# Recognition of TusB by a helical minibinder

The target was the sulfurtransferase complex subunit TusB from Aliidiomarina: MALLHVFSSFESFQRGISVIHSMSDEDSVLLRADALYQLVGDAQFGPRCHALKTDALARGLNPELFASVQWIDYADWVDLVVAHDASIDW

The starting design was a 90-residue minibinder: NELEEFDENEGGPPGLVFRELRRMGVSRRRARKVARAFKLWQRYAPGAYRSIARQFSRAAAAGDQEEMVRLVQIIASAPRRFAAQIRRDQ

Here is the predicted structure of the unmutated complex.
């Protein structure tokens, strides 16, 4: 079963980080909204972790400075939703 | 199942969903899959279908891509949500 894990808050990402370490190889992660502030720092996220570009730009975050995630737009987000068996909002 | 077929030129809510997702940049195949899933809502939960259709129309008119993706998550869940009903009708 392939799950898309969507994190929309700074706090929810803190609670969800253990899920990221234990998730299936078929699972993917999307960081958006205030969860994007978790990118500030030395954390590395890997190729199955995505981040919503429009939310980052709205928050003054430059996607070019955070190469450890895959930056996506809304159409890419729909593609992820359709490619996974379910989406989980944290 | 014939109720799950979708003509890309049809009107009504599944047609609107297809065309708006295509305008966003979603692939034809994936936009069609979402539209087919919305037809399952029409068949198995017509009240919710009408409510979702109204919400999507408002989001599309407002250019609210975030709300459109939220509604796609709900729409795309139909095969899992209605699995028992689909099996019974086959």
């Amino acid at each position: 079963m392939a799950l898309l894990h969507v994190f929309s808050s700074f706090e929810s990402f803190q609670r969800g980080i253990s899920v990221i370490h234990s998730m299936s190889d078929e699972d993917s992660v999307l960081l958006r909204a205030d969860a994007l502030y978790q990118l500030v720092g030395d954390a590395q996220f890997g190729p199955r972790c995505h981040a919503l570009k429009t939310d980052a730009l709205a928050r003054g975050l430059n996607p070019e400075l955070f190469a450890s995630v895959q930056w996506i737009d809304y159409a890419d987000w729909v593609d992820l939703v359709v490619a996974h068996d379910a989406s989980i909002d944290w | 199942n014939e109720l799950e077929e979708f003509d890309e030129n049809e009107g009504g809510p599944p047609g609107l969903v297809f065309r708006e997702l295509r305008r966003m940049g979603v692939s034809r195949r994936r936009a069609r899959k979402v539209a087919r899933a919305f037809k399952l809502w029409q068949r198995y939960a017509p009240g919710a279908y009408r409510s979702i259709a109204r919400q999507f129309s408002r989001a599309a008119a407002a250019g609210d891509q975030e709300e459109m993706v939220r509604l796609v998550q709900i729409i795309a869940s139909a095969p899992r949500r209605f699995a028992a009903q689909i099996r019974r009708d086959q």

The site centered on a target helix bearing Tyr74, Trp77, Val78, Asp79, Val81 and Val82, flanked by Arg32 and the stretch from Asp85 to Asp89. The binder met it with helices 1, 2 and 4 and a loop. Every structure and binding outcome here was computed, not measured.

## Helix 4 and the target's aromatic residues

The first mutant, Val69 to Ser with Gln73 to Phe, had lower predicted affinity than the starting design. Binder Val69 had rested on target Tyr74 and Trp77, and Gln73 on Val81 and Ser87. The mutant had no reliable pose, but serine plausibly offered the rings too little nonpolar surface, and phenylalanine may have fitted poorly.

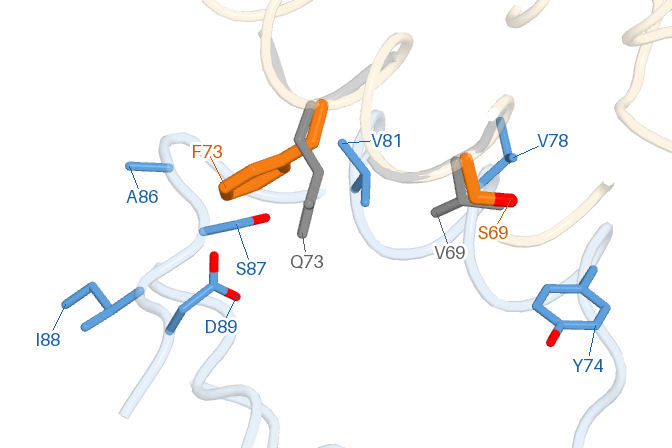
Gln73 to Phe and Val69 to Ser are overlaid on the earlier pose near target Tyr74, Val81 and Ser87, with old side chains gray, new ones orange and target residues blue. Each close-up shows one of several predicted models, with close polar atoms joined by dashes; the text counts only contacts that most of the models share.

Our model estimated that Val69 to Ile with Arg80 to Gln diminished binding. Binder Arg80 had donated a hydrogen bond to the backbone of target Asp85, which the shorter glutamine might not reach, while isoleucine added bulk beside the rings. No dependable pose emerged, and the starting design was kept.

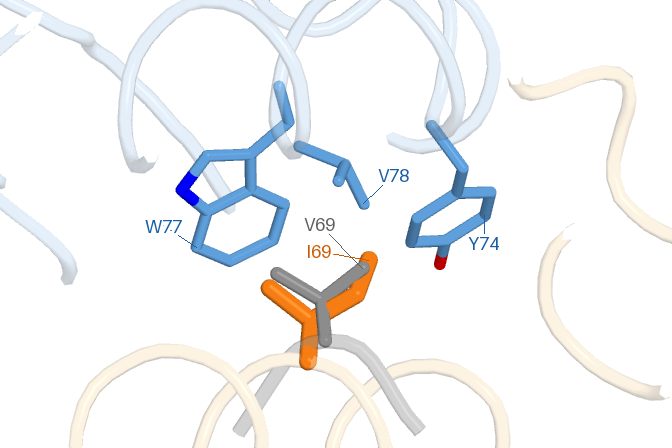
Val69 to Ile is shown with target Tyr74, Trp77 and Val78.

## The charged flanks and neighboring side chains

The mutant with Arg30 to Lys and Glu66 to Ala showed far better predicted binding and became the best design so far. Binder Lys30 kept arginine's salt bridge to target Asp79 but left Val82. Ala66 gave up a salt bridge to target Arg32 while still touching Tyr74. Elsewhere, binder Met24 drew back from Tyr74 and Arg80 lost its backbone bond, but Gln73 settled against target Trp77 and hydrogen-bonded to it and Asp89. The smaller side chains may have let helix 4 seat more favorably.

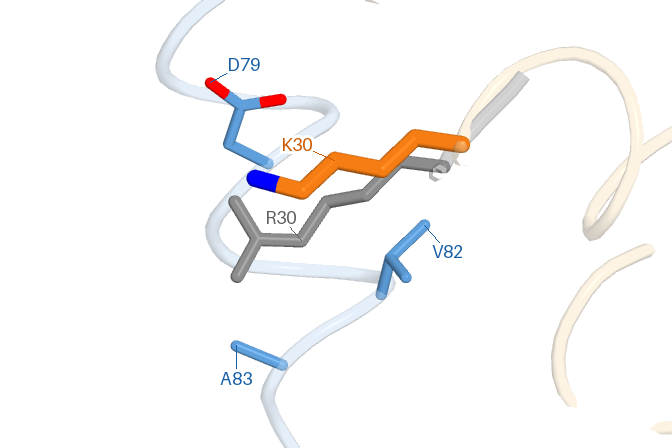
Arg30 to Lys is shown with target Asp79, Val82 and Ala83.

With Met24 to His and Gln73 to Ile, predicted affinity fell sharply, and no reliable pose was found. Binder Met24 had only grazed target Tyr74 and Ala75. The likelier cause was the loss of Gln73, whose amide could bond to the Trp77 ring nitrogen and the Asp89 carboxylate as isoleucine could not.

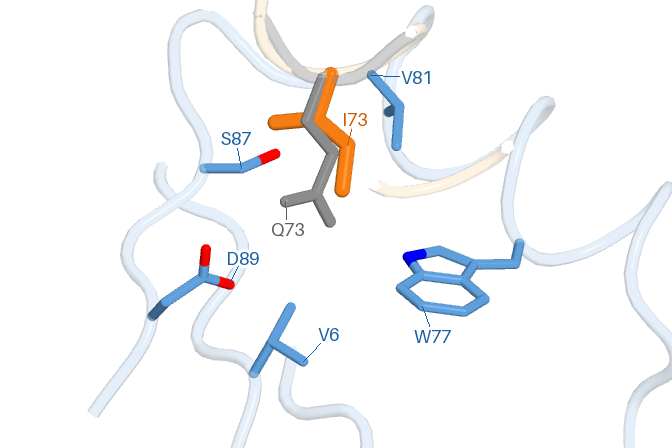
Gln73 to Ile is overlaid on the earlier pose near target Trp77, Ser87 and Asp89.

Lys33 to Trp with Ala66 to Glu was estimated to leave binding about the same, and neither was retained. Binder Trp33 lay on target Val82 as lysine had, Glu66 restored the bridge to Arg32, and Met24 returned to Tyr74. Unless the substitutions offset each other, that bridge mattered little, perhaps because exposed charges are already well hydrated.

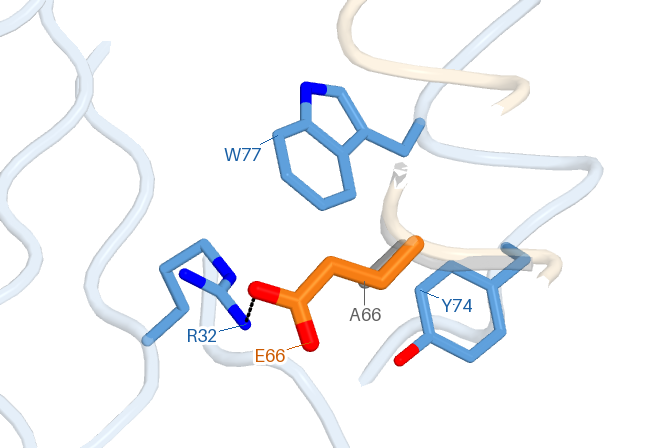
Ala66 to Glu is shown with target Arg32, Tyr74 and Trp77.

The mutant with Gly25 to Val and Gln73 to Leu showed far poorer predicted binding and no trustworthy pose. Leucine removed the amide facing target Trp77 and Asp89. Binder Gly25 had only brushed Ala75, but valine may have strained its loop, since glycine permits unusual backbone angles.

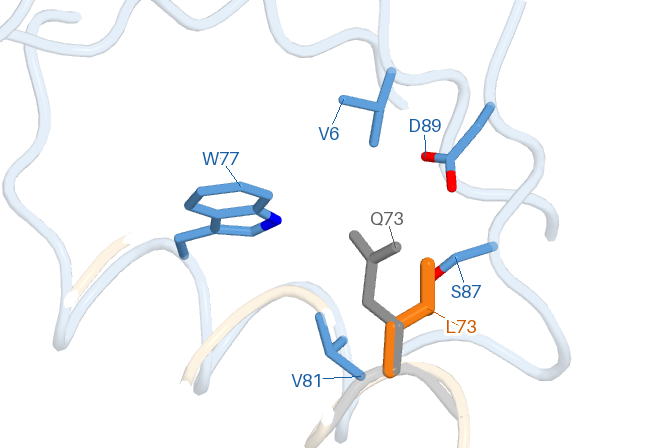
Gln73 to Leu is overlaid on the earlier pose near target Trp77, Val81 and Asp89.

## The valine surface and its borders

Leu21 to Tyr with Lys30 to Tyr greatly lowered predicted affinity. Binder Tyr21 still touched target Val78, while Tyr30 spread over Asp79, Val82 and Ala83 without a salt bridge. Met24 moved onto the target helix, but Val69 left Val78 and Gln73 left Trp77. The bulky rings may have levered helix 4 out of position.

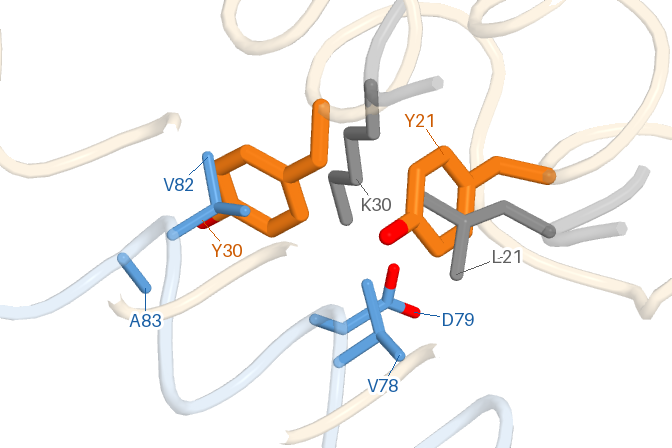
Lys30 to Tyr and Leu21 to Tyr are shown with target Val78, Asp79, Val82 and Ala83.

Our model estimated that Gly25 to Leu with Lys33 to Leu greatly diminished binding, leaving the pose uncertain. Binder Lys33 had lain against target Val82. Because tryptophan had seemed acceptable there, suspicion fell more on the loop glycine.

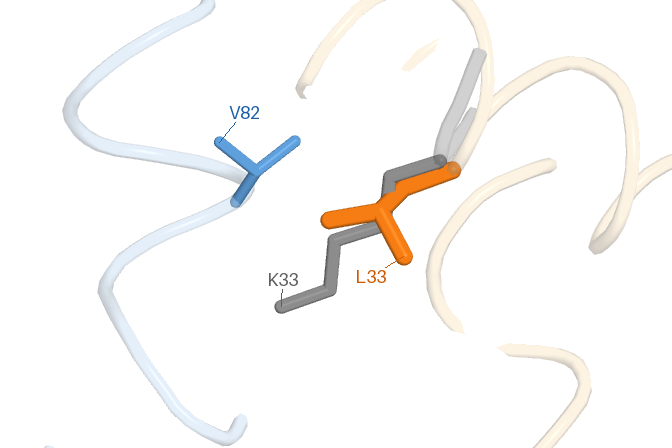
Lys33 to Leu is shown with target Val82.

The mutant with Leu21 to Pro and Ala66 to Arg showed much poorer predicted binding, with no settled pose. Proline removed the leucine covering target Val78 and may have distorted binder helix 1. Arginine, replacing a small residue on target Tyr74, could have been repelled by Arg32.

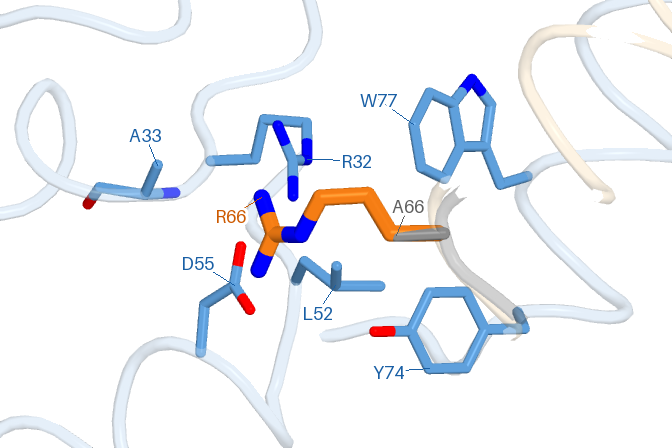
Ala66 to Arg is overlaid on the earlier pose near target Arg32, Tyr74 and Trp77.

Predicted affinity dropped steeply with Val34 to Phe and Gln73 to Met, and the binder could not be placed reliably. Binder Val34 had scarcely reached target Val82, so a ring there may have crowded the binder's own helices. Methionine approximated glutamine's length but lacked its amide for Trp77 and Asp89.

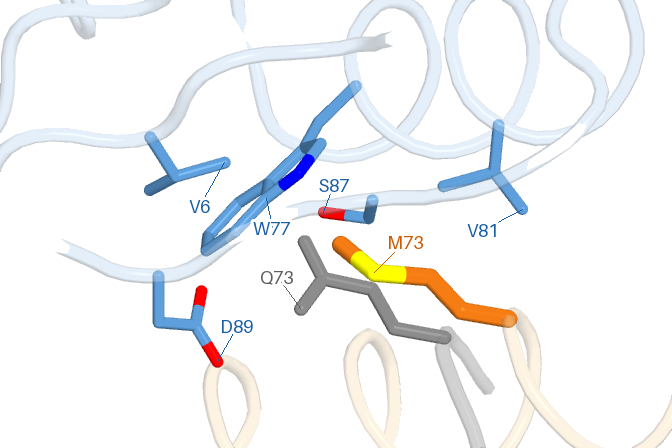
Gln73 to Met is shown with target Trp77, Ser87 and Asp89.

Val34 to Ala with Gln65 to Phe was estimated to weaken binding greatly. Binder Ala34 remained marginal to target Val82, and Phe65 touched Tyr74 as glutamine had. Despite new contacts from Met24, Lys30 and Lys33, the Asp79 salt bridge, Val69's contact with Tyr74 and Gln73's bond to Trp77 disappeared. The interface had apparently shifted, though neither substitution could be singled out.

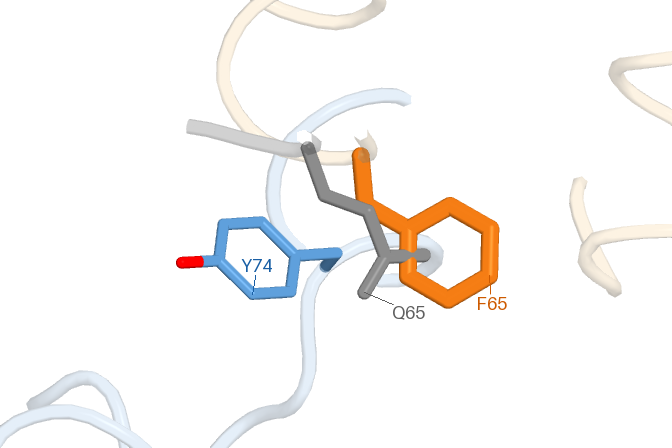
Gln65 to Phe is shown with target Tyr74.

The mutant with Val17 to Phe and Lys30 to Ala showed essentially unchanged predicted binding and was not kept. Binder position 17 had no lasting target contact either way. Ala30 touched target Asp79 and Val82 without a salt bridge, Val69 left Val78, and Gln73 left Trp77. Binder Ser27, however, now hydrogen-bonded to Asp79 through both backbone and side chain, which may have compensated.

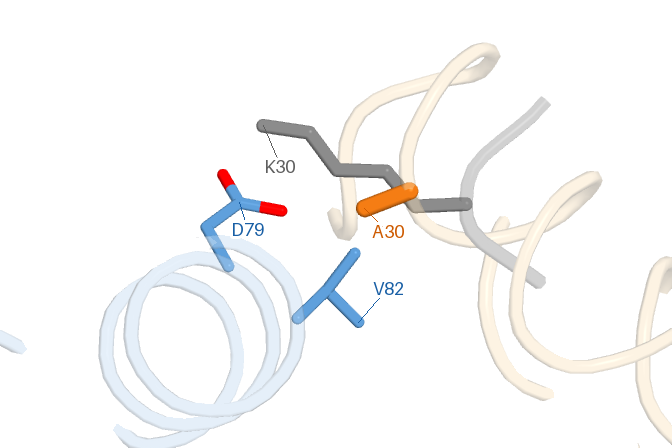
Lys30 to Ala is shown with target Asp79 and Val82.

Leu21 to Asn with Val72 to Asn sharply reduced predicted affinity and yielded no reliable pose. Binder Leu21 had covered target Val78, and Val72 had skirted Val78 and Val81. Amides probably suited this nonpolar patch poorly, finding no partners to replace water.

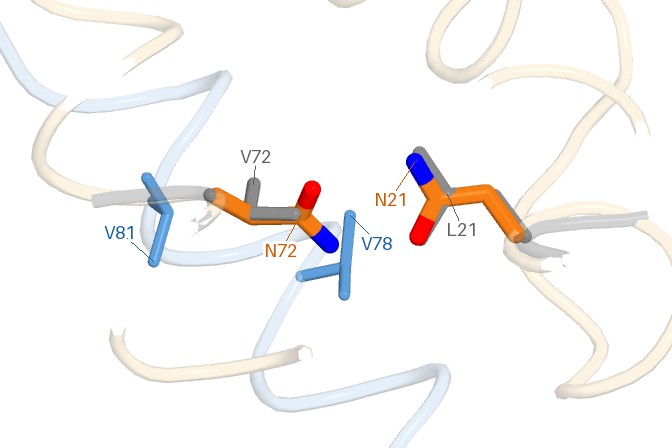
Val72 to Asn and Leu21 to Asn are overlaid on the earlier pose near target Val78 and Val81.

Our model estimated that Leu21 to Met with Gln73 to Glu greatly diminished binding, again without a dependable pose. Methionine kept the binder nonpolar opposite target Val78. Glutamate seemed the harsher change, keeping glutamine's shape but placing a negative charge where it had bonded to target Asp89.

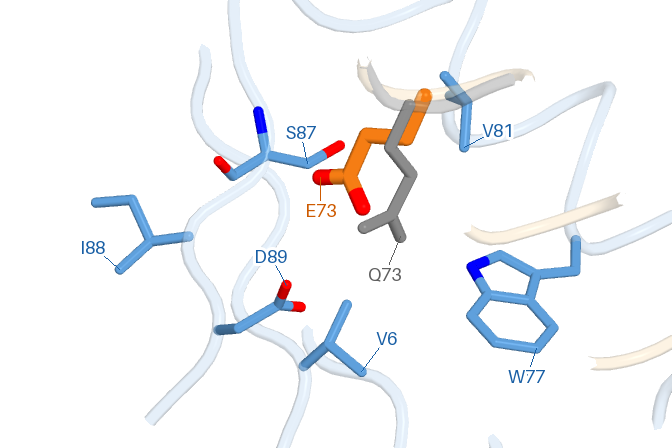
Gln73 to Glu is overlaid on the earlier pose near target Trp77, Ser87 and Asp89.

## The binder's periphery

The mutant with Glu8 to Asp and Glu67 to Gln showed better predicted binding and became the best design so far. Neither binder position touched the target consistently, before or after. Binder Arg70, however, came to rest on target Trp77, despite approaching the like charge of Arg32. Removing a negative charge one helical turn away may have freed that arginine.

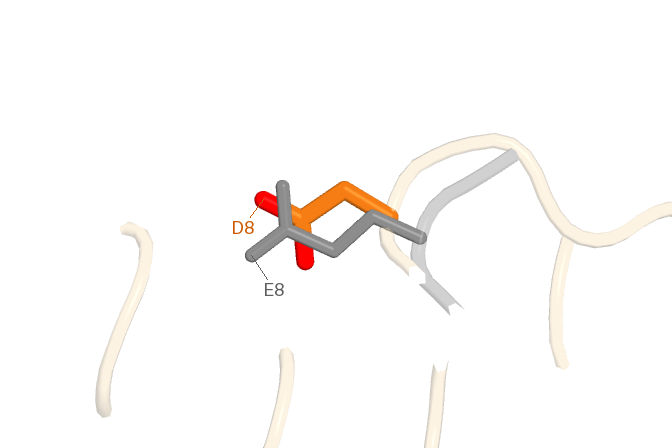
Glu8 to Asp is shown, with no target residue close enough to draw.

Adding Ala48 to Glu and Ile86 to Arg raised predicted affinity, and both were retained. These positions, in binder helices 3 and 4, had no lasting target contact in either design, so the contacts did not explain the gain.

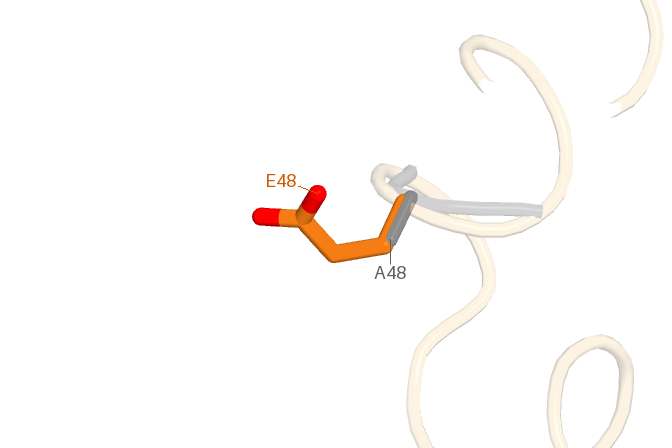
Ala48 to Glu is shown, with no target residue close enough to draw.

## The assembled interface

The best design overall combined Glu8 to Asp, Arg30 to Lys, Ala48 to Glu, Glu66 to Ala, Glu67 to Gln and Ile86 to Arg. It was predicted to bind far better than the start, with a confidently modelled interface: NELEEFDDNEGGPPGLVFRELRRMGVSRRKARKVARAFKLWQRYAPGEYRSIARQFSRAAAAGDQAQMVRLVQIIASAPRRFAAQRRRDQ

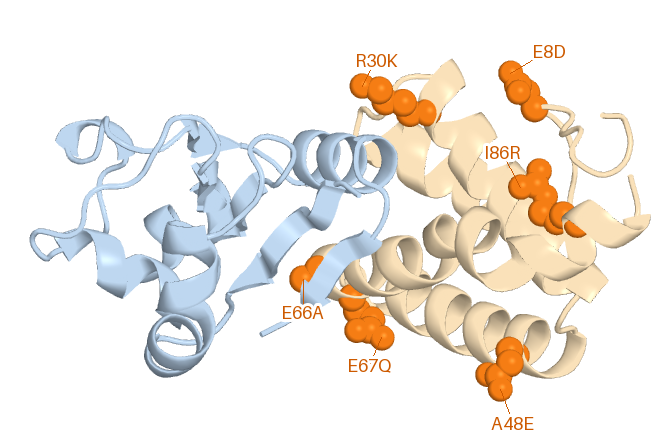
The final complex is shown with the target pale blue, the binder pale orange and the substituted side chains as orange spheres.

The predictions favored nonpolar cover for the target helix: binder Leu21 and Val26 over Val78, and Val69 against Tyr74, Trp77 and Val78. Binder Gln65 and Ala66 bordered Tyr74, Lys33 lay on Val82, Arg70 on Trp77 and Arg80 on Met1. They also favored a neutral amide at binder position 73, between target Trp77 and Asp89, and a polar partner for Asp79, supplied by Lys30 or apparently Ser27. A salt bridge to target Arg32 seemed optional.

The predictions disfavored mutants that replaced binder Gln73 with a nonpolar or acidic residue, altered Leu21, Gly25, Val34 or Val69, or put tyrosine at position 30 or arginine at 66. Because substitutions always came in pairs, these preferences remained inferences, best supported at Gln73.